# Tuning a minibinder for a LytTR family regulator

The target is a LytTR family transcriptional regulator from an unclassified Sphingobacterium, possibly just one domain of it.

Target sequence: MILSQANDCHLALVDIPNGNQPLKLLPSDFIFAKSMDNYCMIYFRKDGMVKKQMVRITLSRLSELLNTRSIHRCHRSFLVNFEKILVKEGNAQGFLLRFADTEDCAVISRSALESVRPYLSD

Starting binder: QGERIITAKTERALRRWLRRNGIEVPFRPPGRVATVTNVRLADGRRARLTVYYDPETRRYKARLVLR

Folding the sequences together gives this model.
């Protein structure tokens, strides 16, 4: 009997490298990340509150680790969990995205709009 | 051509967006009947505002069209 890594489908918690203290989170707790030079500011929910943490990681690598259908690149500087969008404001030139319990926003660029349109609820 | 669409998961989130942007809305709350009114934006421009609940997407929406 060959068990072809069915156990990998049971991993819910993701370890995001952060020195000797990895950031551990469920993908469903991820809200969005903003790229800043060699770091990302990662926004996530913990203990009912939105936390943010700077981590030396690329958005591409972060997206690979989270590996979740609702989490997509939508701007060269943003990775967003589309299930967490509270308010979307804009038009065919792009959107500003707002999330619960934080004043910090993300952006859908005009160039990314067609690729992420299937994941927008409306 | 100056169209902006605001889509919010909750009525409270849409009302907060409107208030934050200085848009005075008639007493009639979103999600009952579509409201069409003329408003003055913070930059002085006039716009037609439509506020409604979209049952297909389950979202509260505002559409601003510049005049």
């Amino acid at each position: 009997m060959i068990l072809s890594q069915a156990n990998d489908c049971h991993l819910a918690l993701v370890d995001i490298p952060n020195g000797n203290q990895p950031l551990k989170l469920l993908p469903s707790d991820f809200i969005f990340a903003k790229s800043m030079d060699n770091y990302c500011m990662i926004y996530f929910r913990k203990d009912g509150m939105v936390k943010k943490q700077m981590v030396r990681i690329t958005l591409s690598r972060l997206s690979e680790l989270l590996n979740t259908r609702s989490i997509h690149r939508c701007h060269r500087s943003f990775l967003v969990n589309f299930e967490k969008i509270l308010v979307k404001e804009g038009n065919a030139q792009g959107f500003l995205l707002r999330f619960a319990d934080t004043e910090d926003c993300a952006v859908i660029s005009r160039s990314a709009l067609e690729s992420v349109r299937p994941y927008l609820s409306d | 051509q100056g169209e902006r669409i605001i889509t919010a998961k909750t009525e409270r989130a849409l009302r907060r967006w409107l208030r934050r942007n200085g848009i005075e809305v008639p007493f009639r709350p979103p999600g009952r009947v579509a409201t069409v009114t003329n408003v003055r934006l913070a930059d002085g421009r006039r716009a037609r505002l439509t506020v409604y609940y979209d049952p297909e997407t389950r979202r509260y929406k505002a559409r601003l069209v510049l005049r």

Every structure and every effect on binding described here is a computed estimate, and none has been measured.

1. Arg4His/Arg59Gln is predicted to impair binding relative to the starting design, our first reference. Binder Arg4 forms a salt bridge with target Glu89 and lies against Gly90, whereas histidine keeps only Glu89, through a hydrogen bond and close contact. Binder Arg59 grazes target Ser121, and glutamine brushes Leu120, Ser121 and Asp122. Binder Thr57 also loses touch with Asp122. This mutant alone cannot say which substitution is responsible.

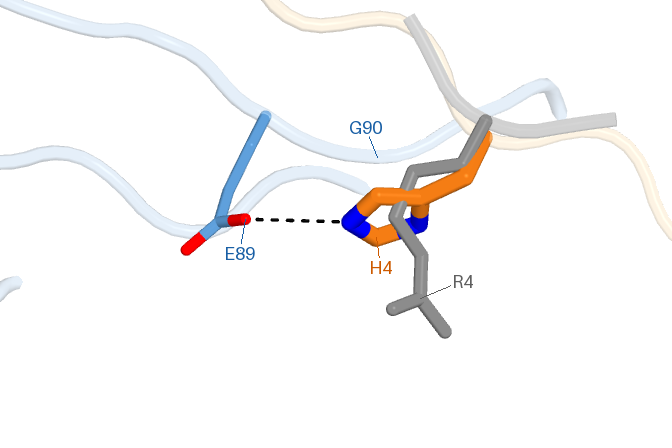
Arg4His beside target Glu89 and Gly90, with the old side chain in gray, the new one in orange and target residues in blue. Dashes in these pictures mark polar contacts in a single prediction; the description keeps to bonds found in a majority of the models.

2. Arg4Glu/Lys61Leu underperforms badly in silico, and no reliable bound arrangement emerges. Glutamate puts a negative charge where the binder's arginine paired with target Glu89, so repulsion is a plausible cause. Leucine also removes a positive charge that sat lightly against target Asp122, and either change could contribute.

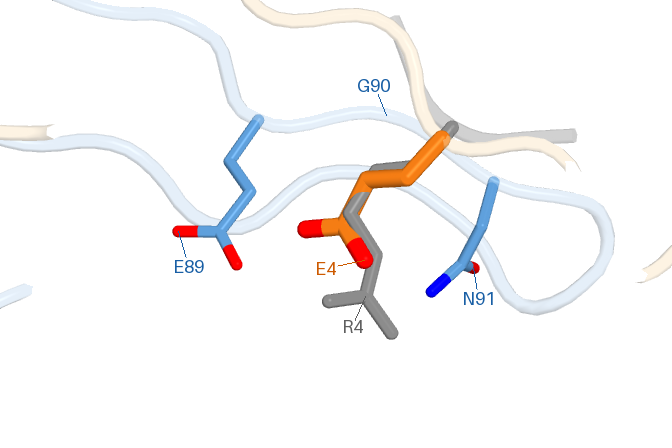
Arg4Glu with target Glu89, Gly90 and Asn91.

3. With Ala8Glu/Thr57Val, affinity is expected to fall sharply. In the reference, binder Ala8 skims target Leu86 and Val87, and binder Thr57 rests on Asp122. The mutant cannot be placed on the target with confidence, so any explanation is tentative. A charged glutamate may sit poorly beside the hydrophobic pair, or valine may be a poor neighbor for the aspartate.

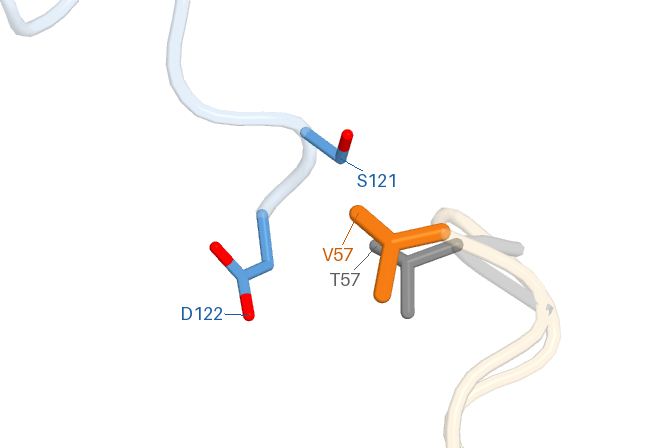
Thr57Val laid onto the reference pose, near target Ser121 and Asp122.

4. Arg4His on its own leaves predicted binding about the same, and the reference stays. The binder gives up its salt bridge to target Glu89 and its contact with Gly90, but histidine still lies against Glu89 and hydrogen bonds to it. A polar partner for this glutamate may be enough without a full charge. Suspicion for the first mutant's decline now shifts to Arg59Gln.

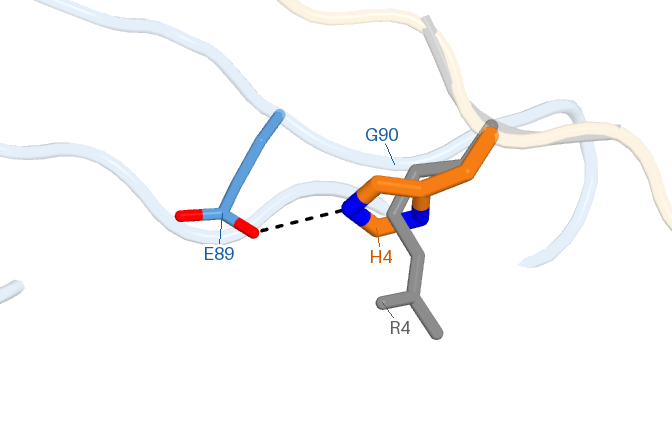
Arg4His next to target Glu89 and Gly90.

5. Arg59Tyr makes no real difference in silico and is not kept. Where the binder's arginine only grazed target Ser121, tyrosine hydrogen bonds to it and settles against both Ser121 and Asp122. Binder Lys9 also gains a hydrogen bond to the backbone of target Ile85. The interface looks richer, but the new contacts may merely offset whatever the arginine supplied.

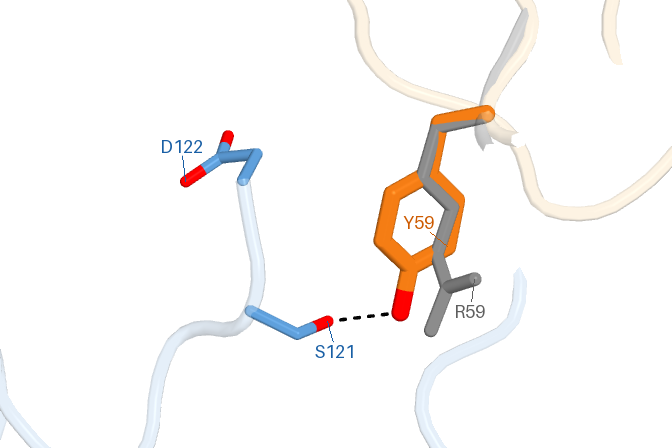
Arg59Tyr alongside target Ser121 and Asp122.

6. Ala8Tyr/Trp17Asn is predicted to impair binding severely, leaving no trustworthy model of the complex. Trp17, on the binder's first helix, both covers target Glu89 and hydrogen bonds to it, a job for which asparagine is probably too small. Tyrosine, meanwhile, adds bulk where binder Ala8 just reached target Leu86 and Val87. The two effects cannot be separated here.

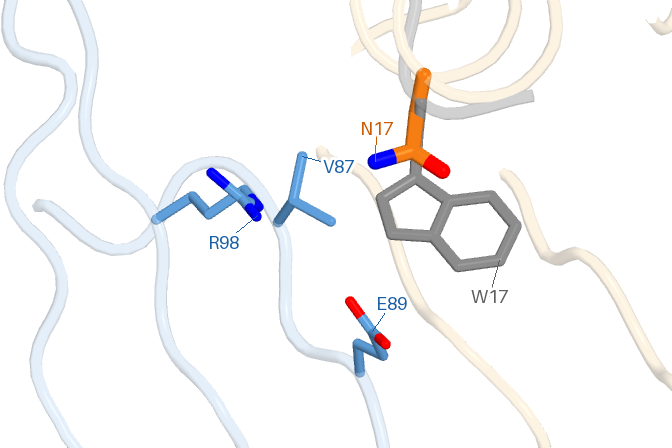
Trp17Asn laid onto the reference pose, with target Val87, Glu89 and Arg98.

7. Ala13Leu is expected to reduce affinity greatly. Binder Ala13 sits on the first helix against target Leu86. Leucine keeps that contact, while binder Lys9 slips away from target Ile85. Pairing two leucines sounds attractive, but the space may only fit a small side chain, so that a larger one nudges the helix and the nearby loop out of position.

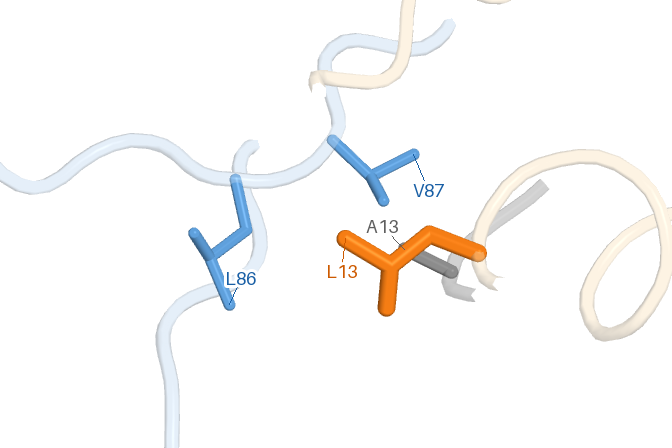
Ala13Leu facing target Leu86 and Val87.

8. Glu3Gln/Thr7Ile performs about as well as the reference in silico and is set aside. Both positions lie on the binder's first strand and bond to the target through their main chain, residue 3 to Asn91 and residue 7 to the backbone of Lys88. Those bonds survive, which probably explains the tolerance. Isoleucine also reaches target Asp122, with no evident net benefit.

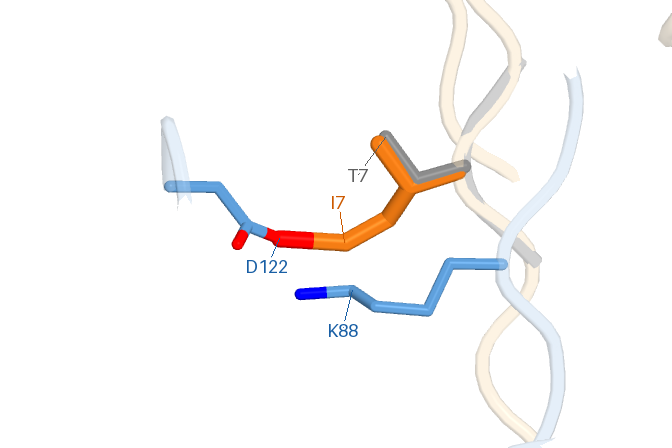
Thr7Ile with target Lys88 and Asp122.

9. For Ala13Ile, the prediction is a steep loss of binding. The binder's alanine fitted against target Leu86, but with isoleucine no dependable binding mode is found. Isoleucine branches close to the backbone, which makes it awkward in a tight spot on a helix. Together with the leucine result, this suggests that position 13 has little room for extra hydrophobic bulk.

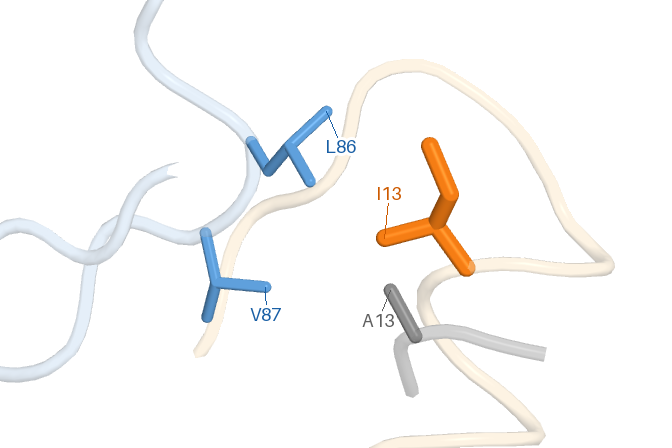
Ala13Ile near target Leu86 and Val87.

10. Glu3Val/Arg4Tyr falls far short of the reference in silico. Valine preserves the binder's main-chain hydrogen bond to target Asn91. Tyrosine lies against target Glu89 and Gly90 as arginine did, but forms neither a salt bridge nor the hydrogen bond that histidine offered. Binder Lys9 also leaves target Ile85. Losing a polar partner for Glu89 is a reasonable explanation, though valine may share the blame.

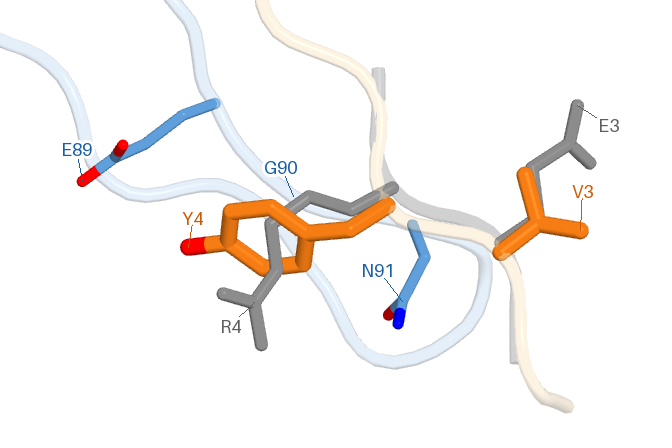
Arg4Tyr and Glu3Val with target Glu89, Gly90 and Asn91.

11. Thr57Asn is expected to leave affinity essentially unchanged, so threonine stays. This binder loop residue shifts its contact from target Asp122 to the neighboring Ser121. One small polar side chain seems able to stand in for another here, and touching Asp122 from this position does not appear essential.

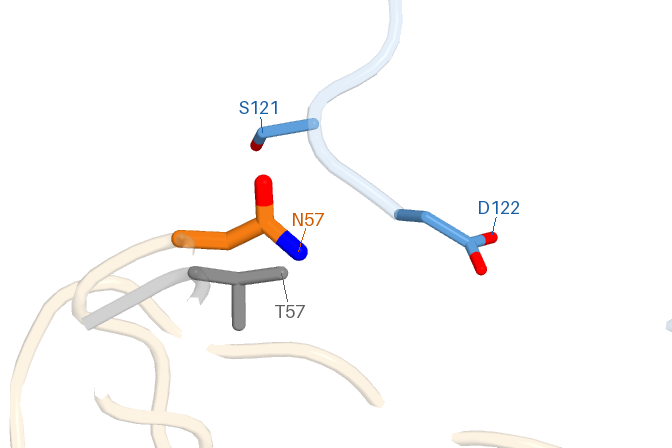
Thr57Asn beside target Ser121 and Asp122.

12. Arg59Gln by itself is predicted to impair binding, in line with the first mutant. Glutamine turns the binder's faint touch on target Ser121 into a hydrogen bond. Binder Lys9 gains a bond to the backbone of target Ile85, and binder Arg20 meets target Arg98. Against that, binder Arg4 loses target Gly90 and binder Thr57 loses target Asp122, but similar losses were tolerated before. Perhaps position 59 needs a large side chain, which arginine and tyrosine both provide.

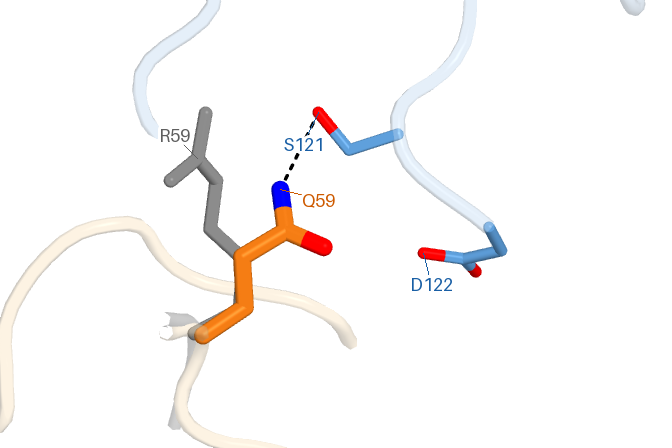
Arg59Gln with target Ser121 and Asp122.

13. Leu18Met/Glu56Arg outperforms the reference in silico and takes its place. Neither binder position holds a steady contact with the target before or after. Elsewhere, binder Arg20 comes to rest on target Arg98, and binder Lys9 lets go of target Ile85, so that contact is evidently dispensable. The contacts do not explain the gain. Arginine could suit a loop near the acidic target Asp122, or methionine could help the first helix settle, but neither is tested alone.

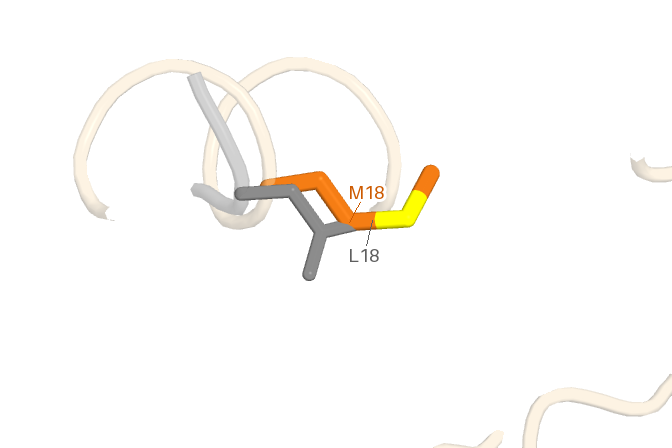
Leu18Met on the binder, with no target residue close enough to be drawn.

14. Ile5Asn is predicted to improve binding further, and it joins Met18 and Arg56 in the new reference. Position 5 on the binder's first strand makes the same backbone-to-backbone hydrogen bond with target Gly90 in both designs, while binder Thr7 drops a contact with target Asp122. No new interaction accounts for the improvement. A polar side chain may simply suit this spot better than a hydrophobic one.

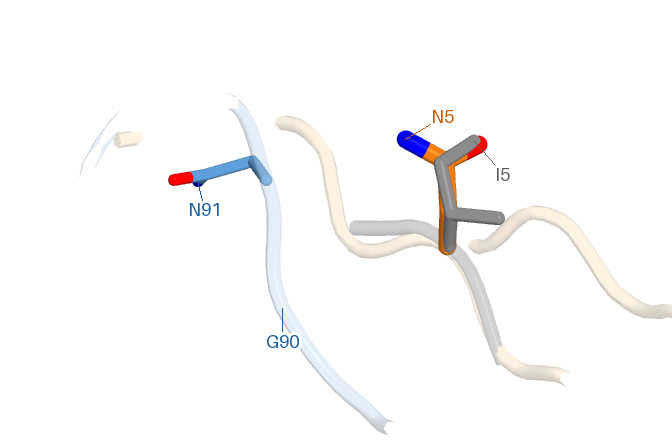
Ile5Asn next to target Gly90 and Asn91.

15. Thr35Ala is expected to reduce affinity and is discarded. The position lies on the binder's second strand, and neither residue makes lasting contact with the target. Threonine favors β-strands more than alanine does, so the cost may come from a less well supported binder fold.

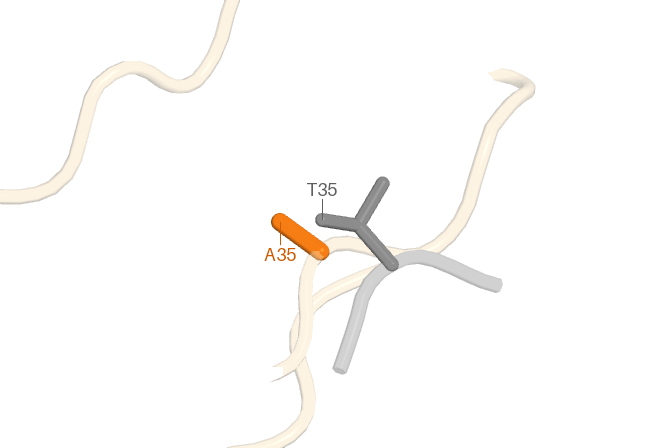
Thr35Ala on the binder, with no target residue near enough to show.

16. Glu24Tyr underperforms the reference in silico. Neither glutamate nor tyrosine engages the target steadily from this binder loop, so the contacts offer no explanation. Replacing a charged side chain with an aromatic one might alter the loop's shape or the binder's own charge pairing.

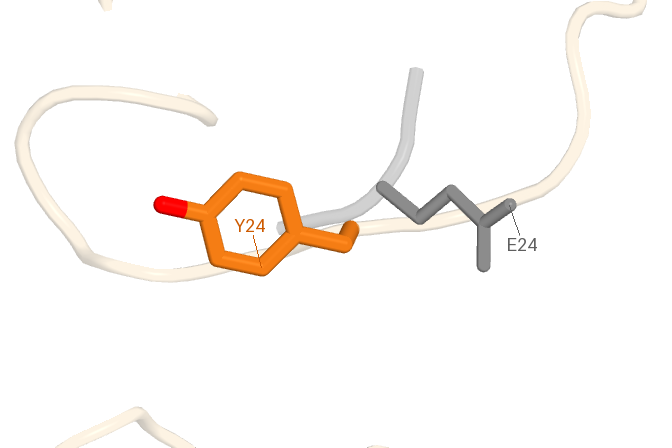
Glu24Tyr in a binder loop, with no target residue within drawing range.

17. Arg20Glu/Arg56Tyr is predicted to impair binding markedly. Binder Arg20 forms a salt bridge with target Glu103 while lying against the like-charged Arg98. Glutamate reverses the arrangement, pairing with Arg98 but approaching Glu103, so a repulsion remains. Tyrosine gives up the light touch that binder Arg56 has on target Asp122 in the current reference, and binder Arg4 no longer lies snugly against target Glu89. Either lost arginine could matter.

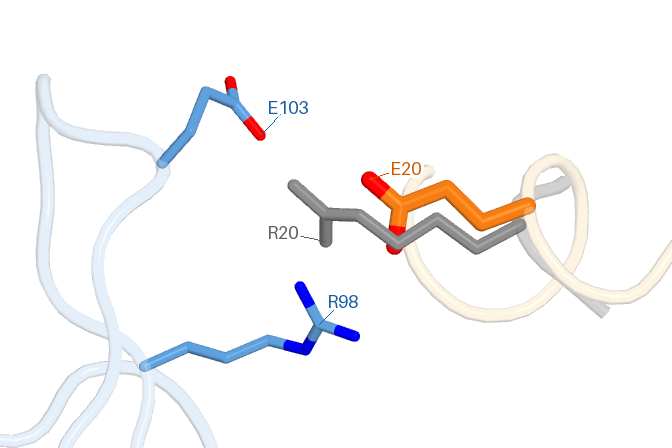
Arg20Glu with target Arg98 and Glu103.

18. Val36Thr has no appreciable effect on predicted binding and is not adopted. Neither side chain makes steady contact with the target from this position on the binder's second strand. Threonine has nearly the same branched shape as valine, which probably lets the strand carry on undisturbed.

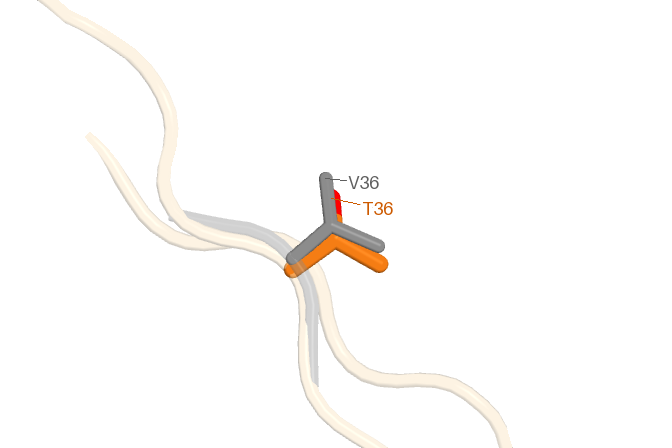
Val36Thr on the binder, with no target residue close enough to appear.

The best design overall carries Ile5Asn/Leu18Met/Glu56Arg. It is predicted to bind far better than the starting design, and its interface is modelled with confidence.

Final binder: QGERNITAKTERALRRWMRRNGIEVPFRPPGRVATVTNVRLADGRRARLTVYYDPRTRRYKARLVLR

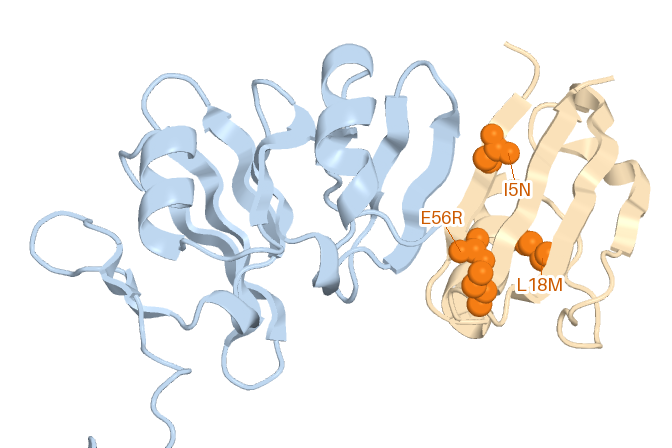
The whole final complex, with the target in pale blue, the binder in pale orange and the side chains that differ from the start as orange spheres.

What this target wants, as far as the predictions go, is a binder strand laid along its own strand from Leu86 to Asn91. Binder residues 3, 5, 7 and 9 hydrogen bond through their main chain to target Asn91, Gly90, Lys88 and Leu86, respectively, and Lys9 also reaches the backbone of target Glu83. Side chains have some freedom along this strand: Gln3 with Ile7 is tolerated, and asparagine is favored over isoleucine at position 5.

Around target Glu89, the predictions favor a hydrogen-bonding partner at binder position 4, either arginine or histidine, with Ile6 and Trp17 close against the glutamate. Facing target Leu86, they favor a small alanine at binder position 13. Binder Arg20 supplies a salt bridge to target Glu103 despite the nearby Arg98. At target Ser121 and Asp122, the favored binder residues are threonine or asparagine at 57 and arginine or tyrosine at 59, with Lys61 resting on the aspartate. Met18 and Arg56 are favored as a pair, and Thr35 and Glu24 are worth keeping even without steady target contacts.

The clearest substitutions to avoid are leucine or isoleucine at binder position 13 and glutamine at 59, followed by the peripheral Thr35Ala and Glu24Tyr. The predictions also warn against glutamate or tyrosine at 4, larger residues at 8, shrinking Trp17 and reversing the charge at 20, although each of these was seen only alongside another substitution.